# Side-chain swaps in a nanobody against NleG

The target was the non-LEE-encoded effector NleG from Escherichia coli.

Target sequence: MLRNRILSALPGMGGRNSLQEKISECAFTVDIEKLQCPITLEQPEKGIFVKNSDGSDVCTLFDAAAFSRLTGEDLPHPLTREPITSSMIVSQEQCIYDQAKGNFVIK

Starting nanobody, numbered sequentially along the chain: QVQLQESGGGLVEAGGSLRLSCLGSGLTGPFDVMGWFRQAPGKEREFVASILRDGKLINYADSVKGRFTISRDNAKNTVYLQMSSLKPEDTAVYYCAGIRGFEPNVWGQGTQVTVSS

Co-folded model of the target and the binder:
Amino acid sequence: MLRNRILSALPGMGGRNSLQEKISECAFTVDIEKLQCPITLEQPEKGIFVKNSDGSDVCTLFDAAAFSRLTGEDLPHPLTREPITSSMIVSQEQCIYDQAKGNFVIK
Amino acid sequence: QVQLQESGGGLVEAGGSLRLSCLGSGLTGPFDVMGWFRQAPGKEREFVASILRDGKLINYADSVKGRFTISRDNAKNTVYLQMSSLKPEDTAVYYCAGIRGFEPNVWGQGTQVTVSS
């Protein structure tokens, strides 16, 4: 039986790994039925808050698994088309619902 | 003003195929995300599939992976659901939905799919 072991690592892959680490850190169990993920059009069981752009204080709730696929495919924010950076991924504790805006915002 | 209308539902035997269409009207540009949902009698509406603008990133519910294919034609503001290897448990009213920016979701009125055993 022939085995061929190829071990390679490409230097340019750190950005996706950094995003995946941030997603794992910031994902949370959603326990309030309210808003849907724009990718799945459902309320997620595991959610993640993502700023609408790097400079925005307004956040969108995503299903964590669907968002992970989005970033793994190097795709932009589906609603704003902004590039996704790790600073746009925020923890649950950083966000609060703003009734006037009908959306989540950074405290 | 903005509306979605499903078509292509019907009665089909198990193992058969159907293609659903959903036509958008009253739009000035494509939806950012379109998807399909279904609701069987006595059950909550459940996610079936979604597709981002330009055909990028497609998501399926586990129960339909490998059997259903979602696609879209942005020039026609239309989303499709090709269903194959249909099972009696696929019997439901199928709804399409669309999202543009931060506007409320747009839903169609639904099309009945009935799979007989």
């Amino acid at each position: 039986m022939l085995r061929n072991r190829i071990l390679s690592a490409l230097p340019g892959m750190g950005g996706r790994n950094s995003l995946q680490e941030k997603i794992s850190e910031c994902a949370f169990t959603v326990d309030i039925e309210k808003l849907q993920c724009p990718i799945t059009l459902e309320q997620p069981e595991k959610g993640i808050f993502v700023k609408n752009s790097d400079g925005s204080d307004v956040c969108t709730l995503f299903d964590a698994a669907a968002f992970s696929r989005l970033t793994g495919e190097d795709l932009p924010h589906p609603l704003t088309r902004e590039p996704i950076t790790s600073s746009m991924i925020v923890s649950q504790e950083q966000c609060i619902y703003d009734q006037a805006k009908g959306n989540f915002v950074i405290k | 003003q903005v509306q979605l209308q499903e078509s292509g539902g019907g009665l089909v035997e198990a193992g058969g195929s159907l293609r659903l269409s959903c036509l958008g009207s009253g739009l000035t540009g494509p939806f950012d995300v379109m998807g399909w949902f279904r609701q069987a009698p006595g059950k909550e509406r459940e996610f079936v599939a979604s597709i981002l603008r330009d055909g990028k990133l497609i998501n399926y519910a586990d129960s339909v992976k490998g059997r259903f294919t979602i696609s879209r034609d942005n020039a026609k503001n239309t989303v499709y659901l090709q269903m194959s290897s249909l099972k009696p448990e696929d019997t439901a009213v199928y709804y399409c939905a669309g999202i543009r920016g931060f506007e409320p979701n747009v839903w169609g009125q639904g099309t009945q799919v009935t799979v007989s055993s």

All structures and outcomes were computed rather than measured, with each swap judged by how its predicted interface scored.

## Candidate 1: S50→N/I58→L

This CDR2 pair scored far below the starting design. Binder S50 had hydrogen-bonded to the backbone of target I39, and the backbone of binder I58 to target R69. No reliable complex emerged. Since leucine keeps the same backbone, the larger side chain at 50 was the likelier cause, though neither swap was isolated.

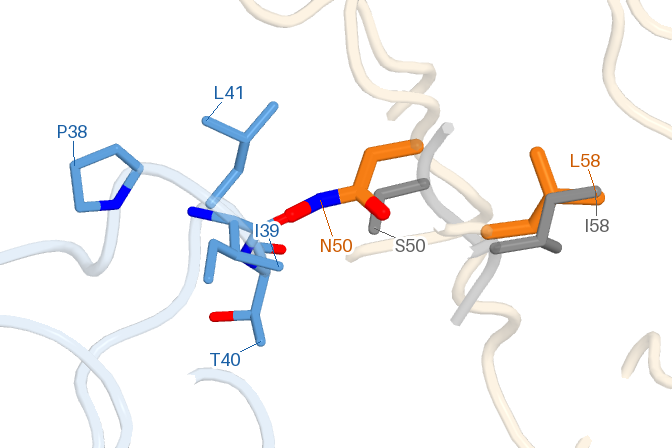
S50→N/I58→L near target I39 and T40, with old side chains gray, new ones orange and target residues blue. In every panel, a dashed line is a polar contact in that particular model; some don't hold up in repeat predictions, and the text doesn't count them.

## Candidate 2: D32→L/V33→K/S50→Y/R53→P

Predicted binding was greatly reduced, and the nanobody could not be placed with confidence. The swaps removed binder D32's salt bridge to target R81 and put a charge where binder V33 had met the nonpolar target residues P38 and L41. Either could have hurt, as could the ring at 50 or the proline.

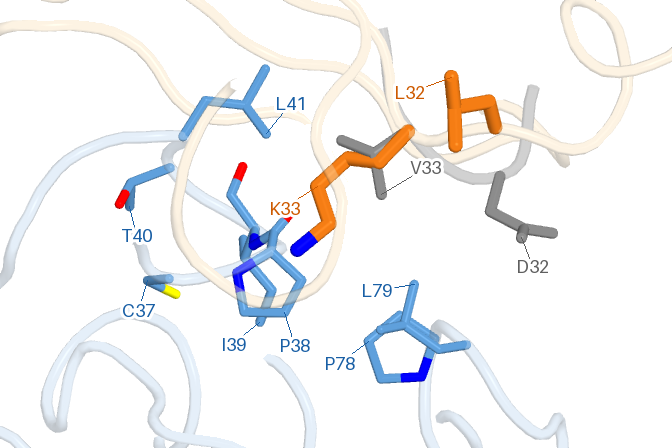
V33→K/D32→L laid onto the earlier pose, near target P38 and L41.

## Candidate 3: S50→E/L52→F/R53→F/F102→D

This set was a much poorer predicted binder, with no settled position on the target. Binder F102, in CDR3, had rested against target N52, L79 and T80. Aspartate probably suited that partly nonpolar patch badly, but three CDR2 swaps clouded the attribution.

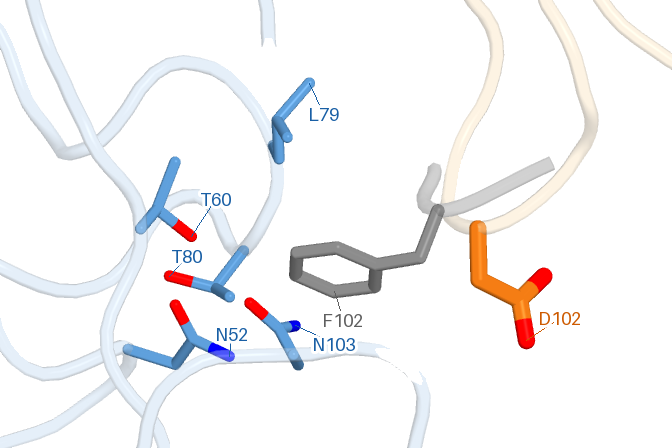
F102→D laid onto the earlier pose, beside target N52, L79 and T80.

## Candidate 4: L52→F/L57→G/N59→Q/F102→Y

These swaps underperformed badly in silico and left the docking uncertain. Glycine removed the binder L57 side chain that had lain against target I39, R69 and L70, while glutamine lengthened binder N59, a hydrogen-bond partner of target R69. The two aromatic swaps may also have contributed.

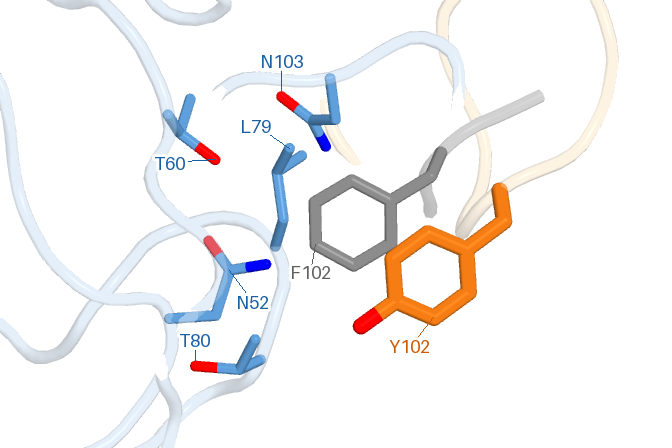
F102→Y laid onto the earlier pose, beside target N52, L79 and T80.

## Candidate 5: F102→I

On its own, F102→I scored far below the starting design. No dependable complex remained, although isoleucine is also hydrophobic. The patch at target N52, L79 and T80 therefore seemed to need the reach or flat face of the ring.

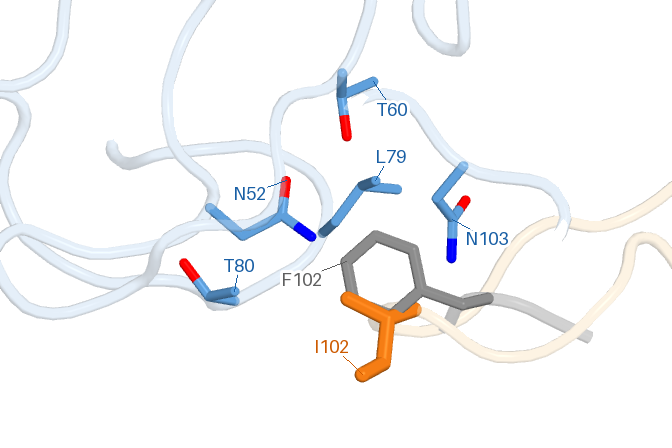
F102→I beside target N52, L79 and T80.

## Candidate 6: I99→M

Predicted binding was greatly improved by this CDR3 swap, which gave the new working design. Binder I99 had contacted target P38 and L41; methionine kept both and added target Q36 and L79. Its longer, unbranched chain plausibly followed the surface better. Elsewhere, binder N105 moved its hydrogen bond from target Q36 to the backbone of target L41, and binder F47 lost a backbone hydrogen bond to target E42.

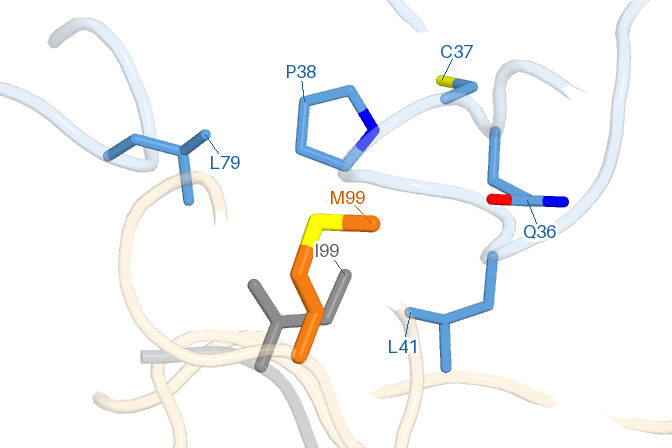
I99→M among target Q36, P38, L41 and L79.

## Candidate 7: L52→Y

L52→Y was far inferior to the working design by the score. Binder L52 had leaned on target P78, and the tyrosine variant could not be docked reliably. The ring may have been hard to accommodate among these neighbours, but there were no new contacts to confirm that.

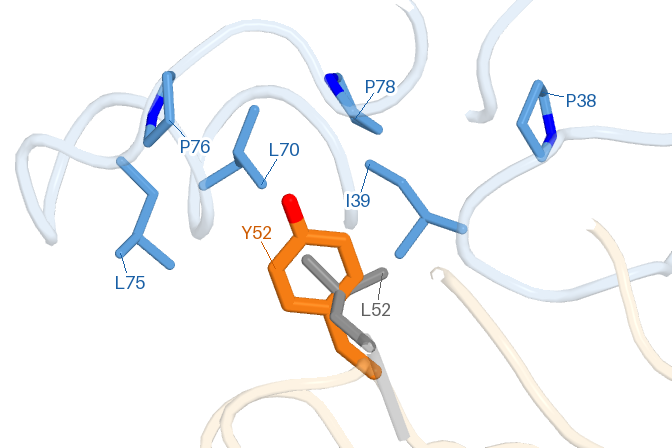
L52→Y near target I39, L70, L75 and P78.

## Candidate 8: V33→A/D54→N/I58→T/M99→R

Together these outperformed the working design in silico, and all four were carried forward. Binder A33 only grazed target P38, I39 and L41, where valine had sat snugly. Binder R99 kept methionine's contacts with target P38, L41 and L79, presumably through its hydrocarbon stem, but lost Q36. Binder N54 newly brushed target L75, and binder T58 retained the backbone hydrogen bond to target R69. These contacts did not readily explain the gain.

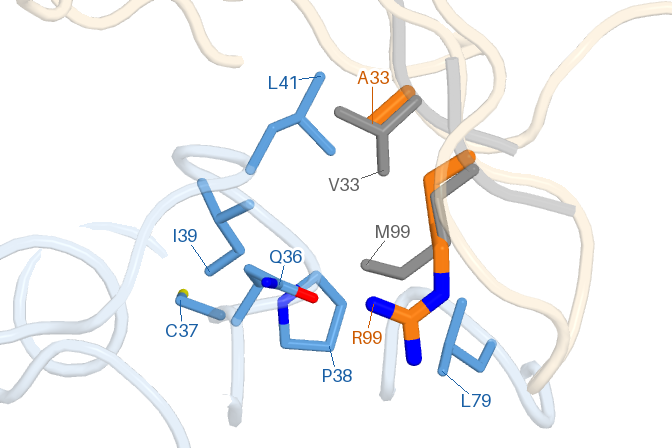
M99→R/V33→A near target P38, I39, L41 and L79.

## Candidate 9: S50→F/K56→P/L57→N/N59→K

This combination scored far below the working design and gave no credible complex. Binder position 50 lost its hydrogen-bonding hydroxyl, 56 lost the lysine that had touched target L75, and 57 became polar beside target I39 and L70. Binder K59 may also have been repelled by target R69.

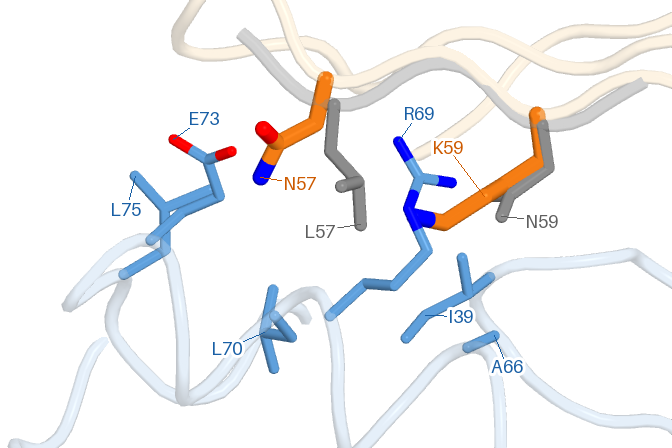
L57→N/N59→K laid onto the earlier pose, near target I39, R69 and L70.

## Candidate 10: D32→Q/S50→T/L57→P/N105→K

Predicted binding fell steeply, and the nanobody's placement became uncertain. Glutamine could not preserve binder D32's salt bridge with target R81. Proline at binder 57 may have both shed leucine's packing and distorted the neighbouring backbone, which bonded to target R69.

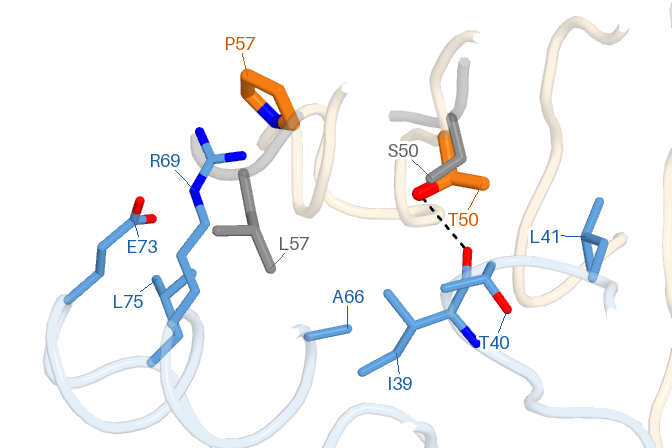
L57→P/S50→T near target I39, T40 and R69.

## Candidate 11: A33→I/R99→W

The pair made a much poorer predicted binder, without a trustworthy arrangement on the target. Both binder positions had faced target P38 and L41, so a branched chain and a rigid double ring may have competed for the same space.

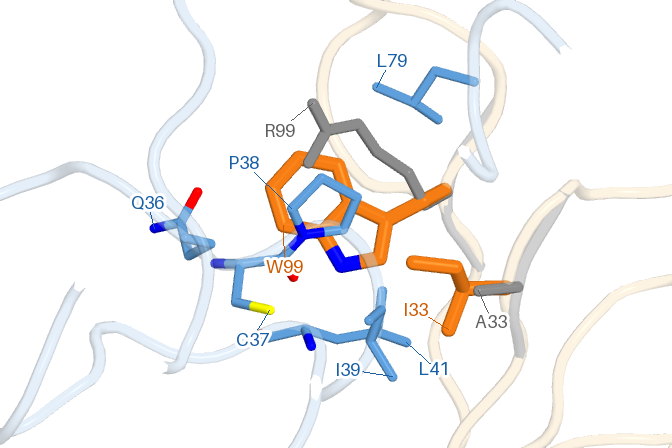
R99→W/A33→I laid onto the earlier pose, near target P38 and L41.

## Candidate 12: R53→D/N54→F/N59→Y/R99→L

This candidate was far inferior by the score. Binder R53 had sat near the like charge of target R81, so aspartate looked chemically sensible, yet no reliable complex formed. Any benefit may have been outweighed by replacing binder N59, which bonded to target R69, or by the swaps at 54 and 99.

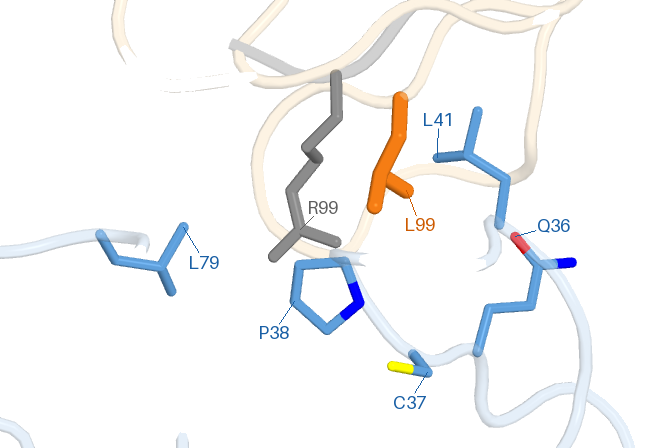
R99→L near target P38, L41 and L79.

## Candidate 13: S50→A

S50→A scored below the working design. Alanine touched target T40 but could not make serine's hydrogen bond to the backbone of target I39. Binder L57, N59 and R99 also lost their respective contacts with target I39, R69 and L79, suggesting that one small hydroxyl helped align a wider area.

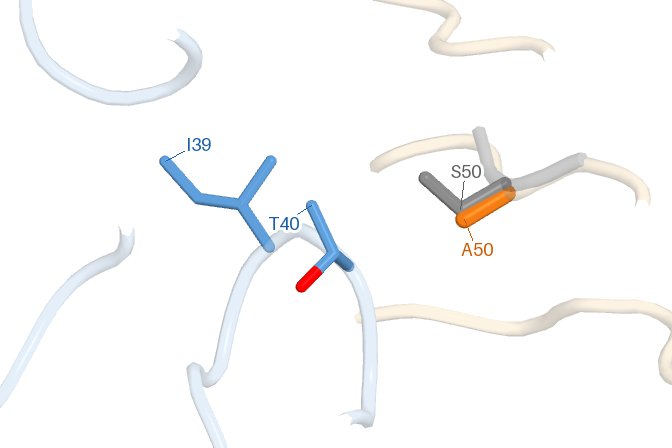
S50→A beside target I39 and T40.

## Candidate 14: L52→Y/N105→I

Predicted binding improved, and both swaps entered the working design. Binder Y52 kept leucine's contacts with target I39 and P78 and extended to L70 and L75. Binder I105 met target Q36, giving up asparagine's hydrogen bond to the target L41 backbone. Binder S50 now bonded to the backbone of target T40, and binder A33 and N54 settled against target L41 and L75 respectively, although binder D32, F37 and F47 each lost some packing.

The same tyrosine had scored very poorly in candidate 7. Its value evidently depended on context, whether I105, the swaps from candidate 8, or both.

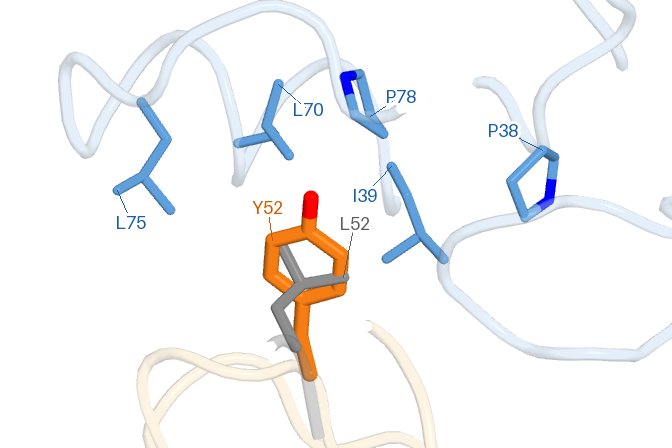
L52→Y among target I39, L70, L75 and P78.

## Candidate 15: Y52→I

This single swap underperformed heavily in silico. Isoleucine reached only target I39, losing L70, L75 and P78, and binder S50 lost its bond to target T40. In this setting, the ring appeared to span a hydrophobic patch too wide for a short, branched chain.

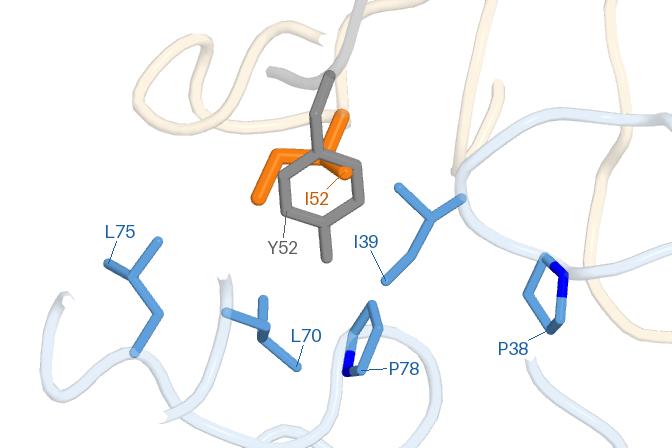
Y52→I among target I39, L70, L75 and P78.

## Candidate 16: G35→N/F102→L

Predicted binding was sharply reduced, with no convincing docked structure. Leucine removed the binder ring that had covered target N52, L79 and T80, echoing candidate 5. Asparagine may also have crowded the spot where binder G35 had skimmed target L41.

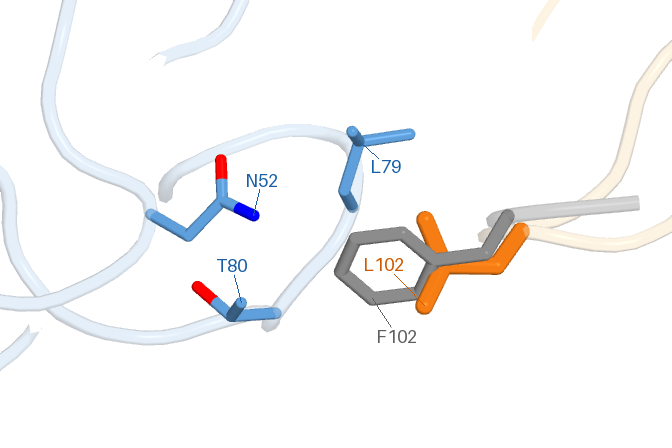
F102→L beside target N52, L79 and T80.

## The final design

Candidate 14 was the best overall and scored far above the start, with a confidently predicted interface. It carried V33→A/L52→Y/D54→N/I58→T/I99→R/N105→I.

Final sequence: QVQLQESGGGLVEAGGSLRLSCLGSGLTGPFDAMGWFRQAPGKEREFVASIYRNGKLTNYADSVKGRFTISRDNAKNTVYLQMSSLKPEDTAVYYCAGRRGFEPIVWGQGTQVTVSS

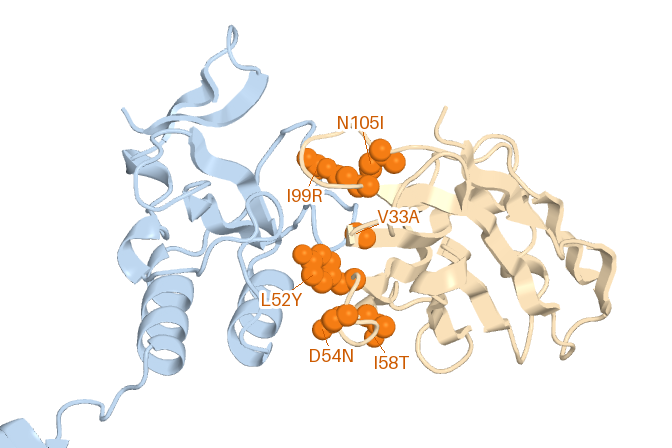
The final complex, with the target pale blue, the binder pale orange and side chains that differ from the start as orange spheres.

## What NleG wanted from a binder

The predictions favored well-fitted packing on three target patches. Binder F102 covered target N52, L79 and T80. A long, flexible side chain at binder 99, methionine or arginine, lay across target P38 and L41, with a small residue nearby at binder 33. Binder Y52 spanned target I39, L70, L75 and P78, though only in the later sequence context.

Among polar contacts, the predictions favored serine at binder 50, bonded to the target backbone. The best design also retained binder D32 against target R81, and binder L57 and the backbone of 58 against target R69, though none was tested alone.

The clearest swaps to avoid were isoleucine for binder F102 or Y52, and alanine for S50. Larger residues at 50, combined bulk at 33 and 99, and replacements for L57 were also disfavored, but only in company with other swaps.